Biochemist: The site is mostly helical surface, with an exposed tryptophan, valines and methionines among serines and acidic side chains. How does a nanobody cover the greasy parts while satisfying the polar ones?

The target is an archaeal UPF0147 family protein: MTMQDQRIQSIIESMQEIANDSTVPRNVKEKLQLIVKVLQNEAEDILLRKDKALSELDEIAEDTNLQAYTRTQIWNMVSVLEMI

The starting nanobody, numbered sequentially rather than by an antibody scheme, is: EVQLLESGGGEVQPGGSLRLSCAASGFTFSKSILSWYRQAPGKQREWVSTITAGGNKHYAESVKGRFTISRDNAKNTLYLQMSSLRAEDTAVYYCAALVLSSSSPVITPEDFTLYWGQGTLVTVKP

Co-folded model of the target and the binder:
Amino acid sequence: MTMQDQRIQSIIESMQEIANDSTVPRNVKEKLQLIVKVLQNEAEDILLRKDKALSELDEIAEDTNLQAYTRTQIWNMVSVLEMI
Amino acid sequence: EVQLLESGGGEVQPGGSLRLSCAASGFTFSKSILSWYRQAPGKQREWVSTITAGGNKHYAESVKGRFTISRDNAKNTLYLQMSSLRAEDTAVYYCAALVLSSSSPVITPEDFTLYWGQGTLVTVKP
């Protein structure tokens, strides 16, 4: 498993934790589940998967209904993606 | 040591402008996501704006169109240009940086720590 694969897997795990959190808005959970599928699509180049995930996370990060800790978790994932 | 020092706060009339600065040191500034938060008296700290390492800018709905976040990576400085200020903008404004706190070659979301400055007071007079 490559370093980049390990980074992608860690982001997926973080997204799944957020999606199981009852305090997270339903629309955010649904968007995170779609991003997980984008990141898991090994038929696409990793840089394209990265760009798609970043675009979707940018939309989530502006949601006014996010709790502070959830917004920080989103930015943590963006930070890892930006380093790919 | 990570250091964030805000400046530029003060008193202004409604409709006025201020430019806040945050001088940073002790980390790789150009690779960090940077944010402004604010805390009004008796209220919880709220997110104001974020700029990513790639330069993408994000704003809370309450400040969109009035505030502009920017960064100068050569000077390790984060800025917030505030215009059309209102009484509701009165708060202590905090600089925050999301900093990689591990030297591990495998980087995960848990390797980032959010650091805070001491804050700068902005007062919009009635």
């Amino acid at each position: 498993m490559t370093m980049q694969d390990q980074r992608i897997q860690s982001i997926i795990e973080s997204m799944q934790e957020i999606a199981n959190d009852s305090t997270v808005p339903r629309n955010v959970k649904e968007k995170l589940q779609l991003i997980v599928k984008v990141l898991q699509n090994e038929a696409e180049d990793i840089l394209l998967r990265k760009d798609k995930a970043l675009s979707e996370l940018d939309e989530i990060a502006e949601d006014t209904n996010l709790q502070a800790y959830t917004r920080t978790q989103i930015w943590n994932m963006v930070s890892v993606l930006e380093m790919i | 040591e990570v250091q964030l020092l805000e400046s530029g706060g003060g008193e202004v009339q409604p409709g006025g402008s201020l430019r806040l600065s945050c001088a940073a040191s002790g980390f790789t500034f150009s690779k960090s996501i940077l944010s402004w938060y604010r805390q009004a008296p008796g209220k919880q700290r709220e997110w104001v704006s974020t700029i990513t390492a790639g330069g993408n800018k994000h704003y809370a709905e309450s400040v969109k169109g009035r505030f502009t976040i920017s960064r100068d990576n050569a000077k390790n400085t984060l800025y917030l240009q505030m215009s059309s200020l209102r009484a509701e903008d009165t708060a202590v404004y905090y600089c925050a940086a999301l900093v990689l706190s591990s030297s591990s070659p495998v980087i995960t979301p848990e390797d980032f720590t959010l650091y805070w400055g001491q804050g700068t007071l902005v007062t919009v007079k009635p």

Structural biologist: We can weigh that by comparing each mutant with the running best. All structures and binding changes here are computed predictions, not laboratory measurements.

Biochemist: What does Ile33→Trp do in CDR1?

Structural biologist: Predicted binding is much weaker. Isoleucine rests against the target's Trp75, Val78 and Ser79, whereas the mutant cannot be placed reliably. The indole may be too bulky for that space.

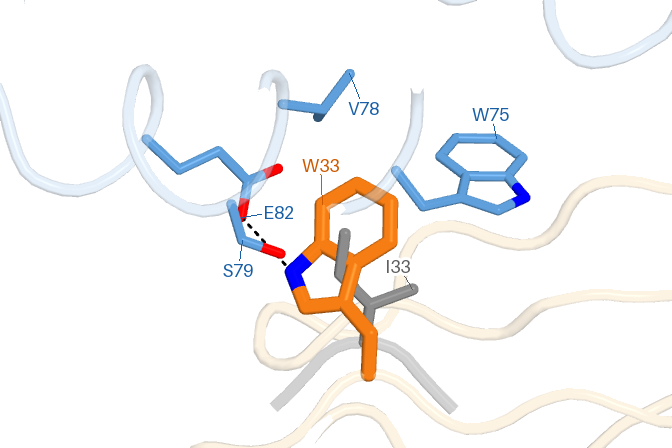
Ile33→Trp, with the old side chain gray, the new one orange, and target Trp75, Val78, Ser79 and Glu82 blue. Dashes in these pictures mark polar contacts in a single prediction; the text counts only contacts that most of the models share.

Biochemist: And Ile33→Arg?

Structural biologist: The calculation strongly disfavors it, again without a trustworthy pose. A long, charged side chain probably suits this largely nonpolar patch poorly.

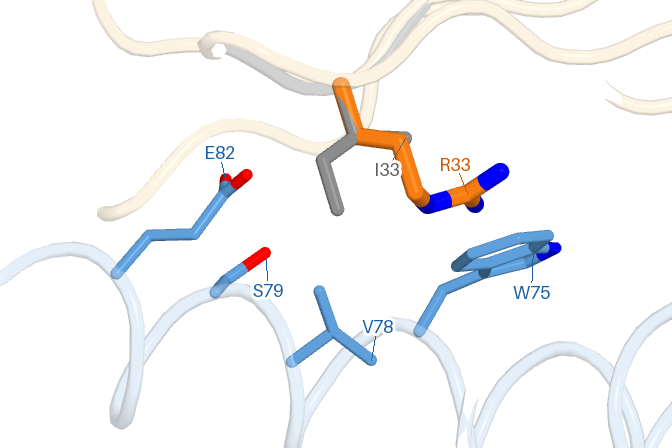
Ile33→Arg laid onto the earlier design's pose, beside target Trp75, Val78, Ser79 and Glu82.

Biochemist: What about Thr52→His in CDR2?

Structural biologist: Predicted binding is reduced. Histidine keeps threonine's hydrogen bond to target Glu82 and adds contact with target Trp75, but the backbone of binder Ala53 and Gly54 lets go of Glu82. The larger ring seems to disturb the turn that cradles this carboxylate.

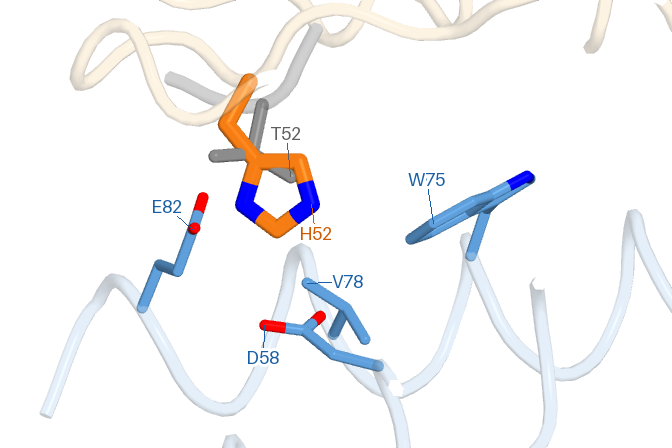
Thr52→His with target Asp58, Trp75, Val78 and Glu82.

Biochemist: In CDR3, how does Ile107→Pro fare?

Structural biologist: Predicted binding is essentially unchanged. Either nonpolar side chain lies against target Met83, and the starting design remains the running best.

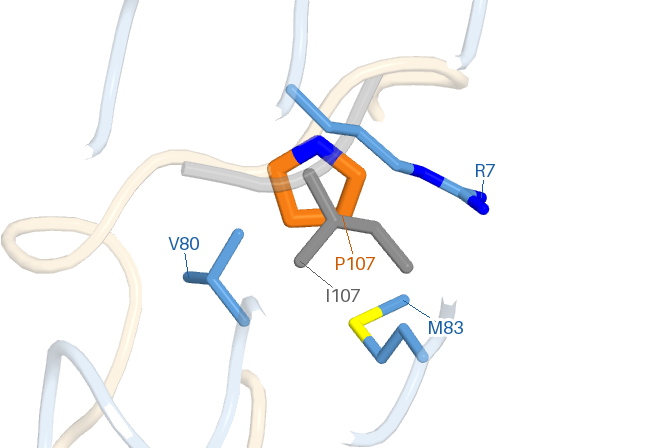
Ile107→Pro with target Arg7, Val80 and Met83.

Biochemist: And Leu98→Tyr, also in CDR3?

Structural biologist: This mutant is more likely to bind, by the model, and becomes the running best. Leucine contacts target Trp75 and Asn76; tyrosine contacts Trp75 and Thr72, while binder Phe112 picks up Asn76. The aromatic ring plausibly covers more of this helix, with a hydroxyl that tolerates polar neighbors.

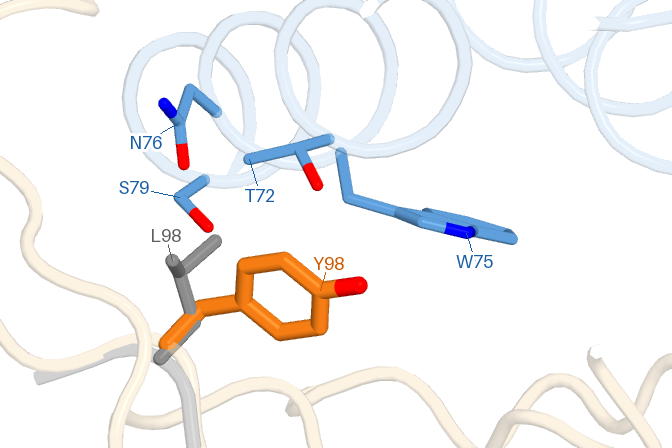
Leu98→Tyr with target Thr72, Trp75, Asn76 and Ser79.

Biochemist: With Tyr98 in place, what does Ala53→His do in CDR2?

Structural biologist: It is disfavored by the calculation. Alanine's backbone hydrogen bond to target Glu82 gives way to simple packing against that residue, probably a poor exchange for a carboxylate that needs donors.

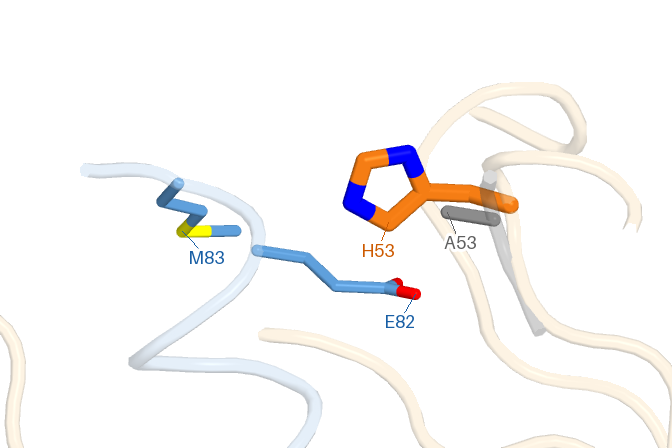
Ala53→His with target Glu82 and Met83.

Biochemist: How about Phe112→Leu in CDR3?

Structural biologist: Predicted binding is weaker. Phenylalanine spans target Asn76, Ser79, Val80 and Met83, but leucine reaches only Asn76 and Ser79. It appears too small to cover the hydrophobic end of the patch.

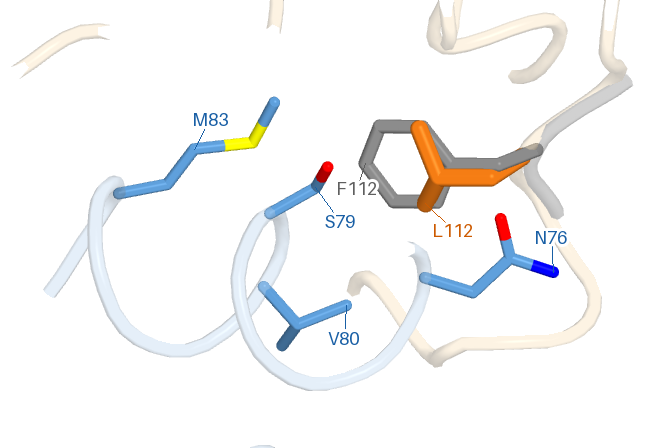
Phe112→Leu with target Asn76, Ser79, Val80 and Met83.

Biochemist: What does Ile107→Pro do on the Tyr98 background?

Structural biologist: The model sees little difference, so isoleucine stays. Here its backbone hydrogen-bonds to target Ser10. Proline instead leans on target Met83, which binder Phe112 ceases to touch, and these changes may roughly cancel.

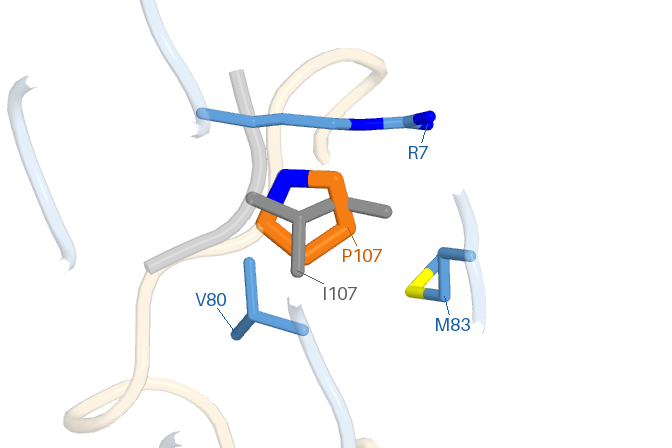
Ile107→Pro beside target Arg7, Val80 and Met83.

Biochemist: Back in CDR2, what about Ala53→Lys?

Structural biologist: It is less likely to bind, by the model. The backbone bond to target Glu82 survives, while binder Phe112 loses target Met83. That same loss carries no clear penalty in the Pro107 mutant, so the contacts do not readily explain this result.

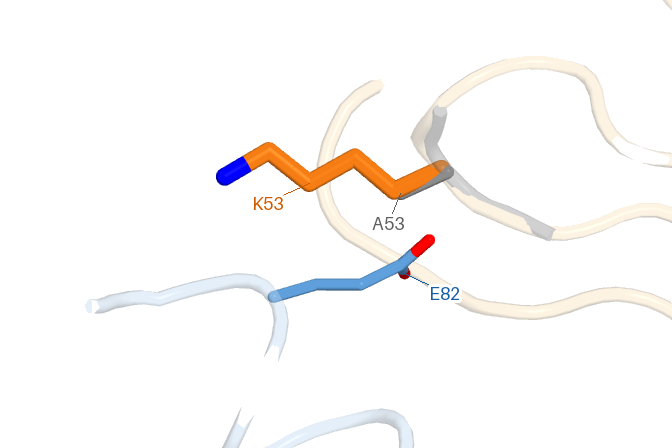
Ala53→Lys with target Glu82.

Biochemist: And Pro105→Gln in CDR3?

Structural biologist: Predicted binding holds about level, and proline is retained. It sits against target Met3 and makes a backbone hydrogen bond to target Arg7, whereas glutamine only grazes both. Those contacts apparently contribute little.

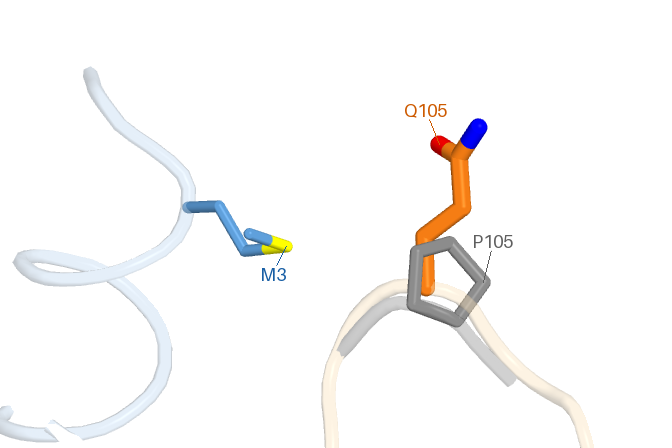
Pro105→Gln with target Met3.

Biochemist: What happens with Ile33→Phe in CDR1?

Structural biologist: Predicted binding is sharply reduced. Phenylalanine keeps isoleucine's contacts with target Trp75, Val78 and Ser79 and extends to Glu82. However, binder Ala53 and Gly54 lose their backbone bonds to Glu82, and binder His58 loses a hydrogen bond to target Asp58. The ring probably wedges CDR2 away from its polar partners.

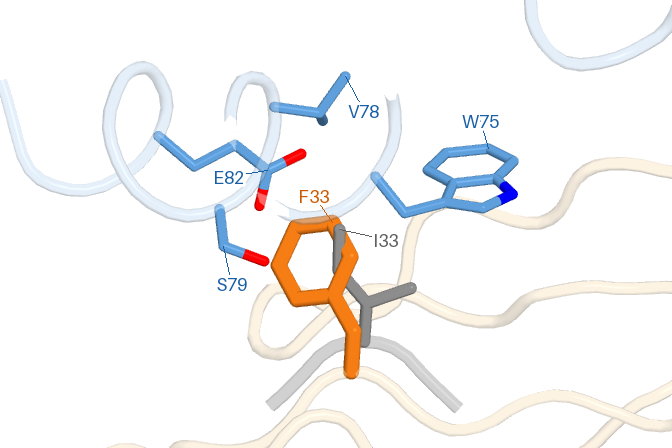
Ile33→Phe with target Trp75, Val78, Ser79 and Glu82.

Biochemist: How does Lys57→Leu in CDR2 compare?

Structural biologist: The calculation has no real preference, and lysine stays. Both residues merely brush target Glu62, so there is presumably little interaction to gain or lose.

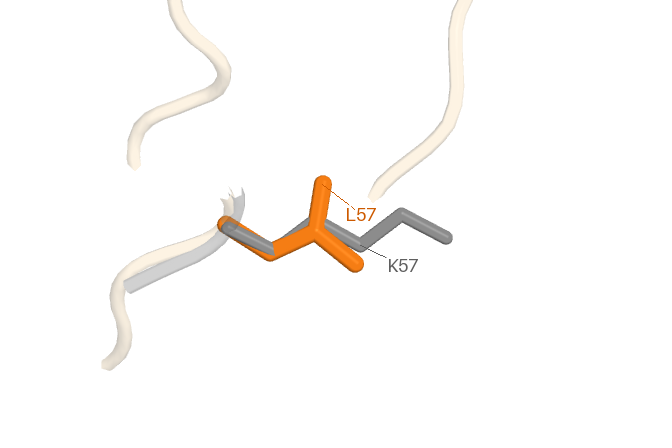
Close-up of Lys57→Leu in the binder.

Biochemist: And Val106→Pro in CDR3?

Structural biologist: It is about as likely to bind, by the model, and is not carried forward. Proline meets target Gln6 just as valine does. Binder Phe112 slips off target Met83, again without an evident cost.

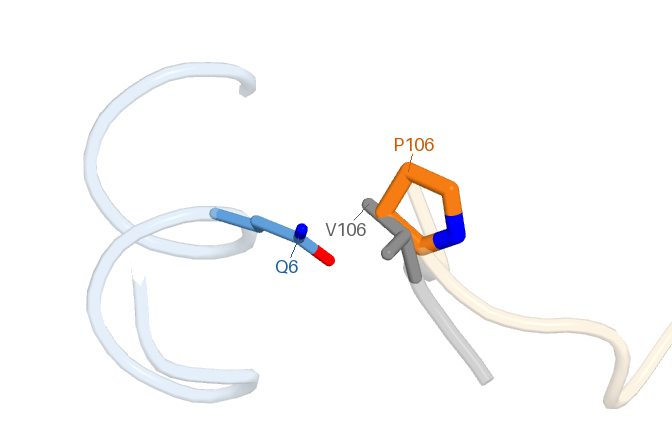
Val106→Pro with target Gln6.

Biochemist: What about Ile33→Leu in CDR1?

Structural biologist: Predicted binding is improved, making this the running best. Leucine keeps target Trp75 and Val78 but gives up Ser79. In the binder's framework, Tyr37 now meets target Arg71 and Trp47 meets target Trp75. Binder Thr52 also settles against target Glu82, although binder His58 loses its bond to target Asp58. Moving the branch point without adding bulk may let the surrounding surface seat more closely.

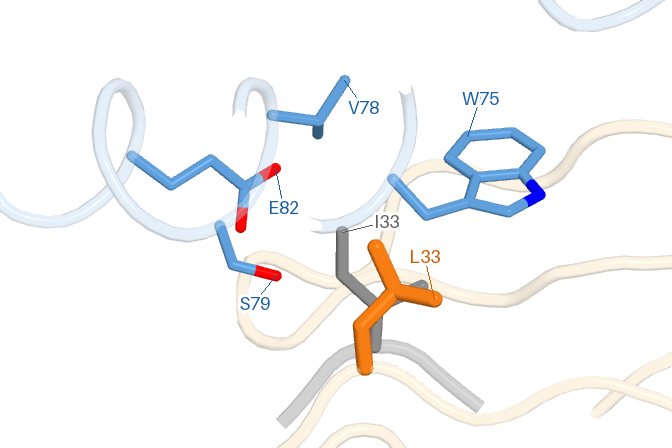
Ile33→Leu with target Trp75, Val78, Ser79 and Glu82.

Biochemist: With Leu33 and Tyr98 in the binder, what does Ala53→Arg do?

Structural biologist: Predicted binding hardly moves, so alanine remains. Arginine preserves the backbone bond to target Glu82 and adds no salt bridge. Why it is tolerated when lysine is disfavored is unclear, though the background differs.

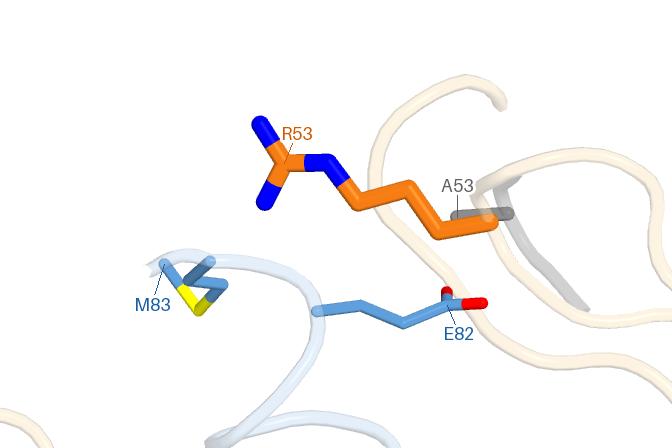
Ala53→Arg with target Glu82 and Met83.

Biochemist: And Phe112→Asp in CDR3?

Structural biologist: That mutant is far less likely to bind, by the model. The ring's contacts with target Asn76, Ser79, Val80 and Met83 vanish, and aspartate finds no stable partner. Binder Tyr37, Ile107 and Pro109 also lose target Arg71, Met83 and Met77, respectively. A short carboxylate is costly to bury, and the wider losses suggest that phenylalanine helps hold the loop in position.

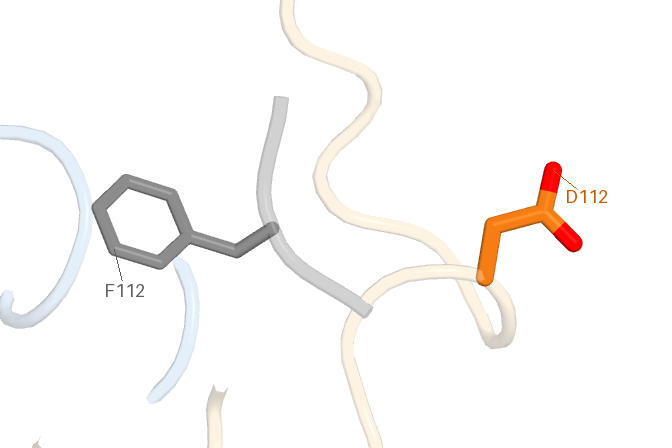
Phe112→Asp, with the old binder laid onto the new pose.

Biochemist: What does Val106→Glu do in the same loop?

Structural biologist: The calculation favors it, and it becomes the running best. Glutamate lies against target Gln6, as valine does, so the contacts leave the gain unexplained. A charged side chain may suit these polar surroundings better than valine or proline, but no new hydrogen bond or salt bridge appears.

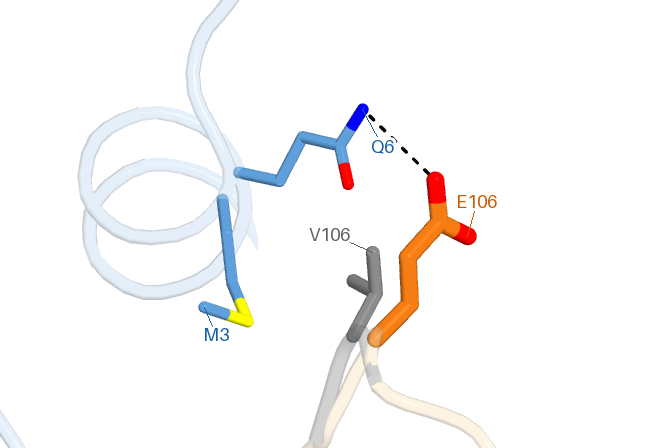
Val106→Glu with target Met3 and Gln6.

Biochemist: Which design is best overall?

Structural biologist: Ile33→Leu/Leu98→Tyr/Val106→Glu, whose interface is confidently modelled and whose predicted binding is much stronger than the starting design's.

Its sequence is: EVQLLESGGGEVQPGGSLRLSCAASGFTFSKSLLSWYRQAPGKQREWVSTITAGGNKHYAESVKGRFTISRDNAKNTLYLQMSSLRAEDTAVYYCAAYVLSSSSPEITPEDFTLYWGQGTLVTVKP

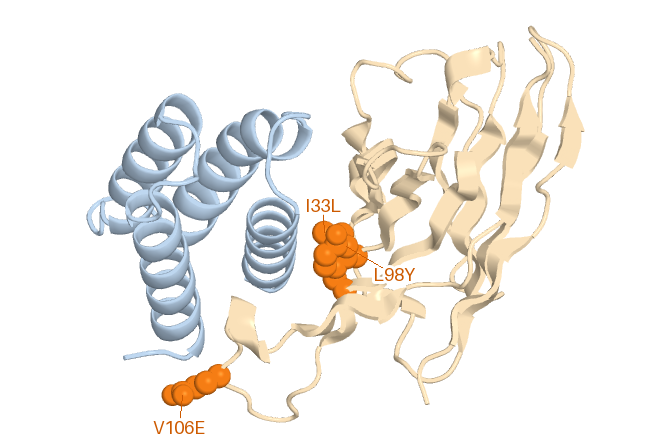
The whole final complex, with the target pale blue, the binder pale orange and the side chains that differ from the start as orange spheres.

Biochemist: So what does this target want from a binder?

Structural biologist: The predictions favor close coverage of the target helix from Arg71 to Met83. Its Trp75 is surrounded by binder Leu33, Trp47, Thr50, His58 and Tyr98. Position 33 does best with a medium aliphatic side chain, leucine over isoleucine, and position 98 with tyrosine over leucine. Further along, binder Pro109 and Phe112 cover the region around target Val80, with the aromatic ring preferred at 112.

Polar contacts flank this core. The binder's Thr52, Ala53 and Gly54 hydrogen-bond to target Glu82, and nothing tried beats the small residues at 52 and 53. Binder His58 and Lys64 engage target Glu62, though neither is varied. Glutamate is favored at binder position 106, while the substitutions tried at 57, 105 and 107 matter little.

The predictions argue against aromatics or arginine at 33, histidine at 52, histidine or lysine at 53, and leucine or aspartate at 112. More broadly, they disfavor extra packing that comes at the expense of the backbone hydrogen bonds to target Glu82.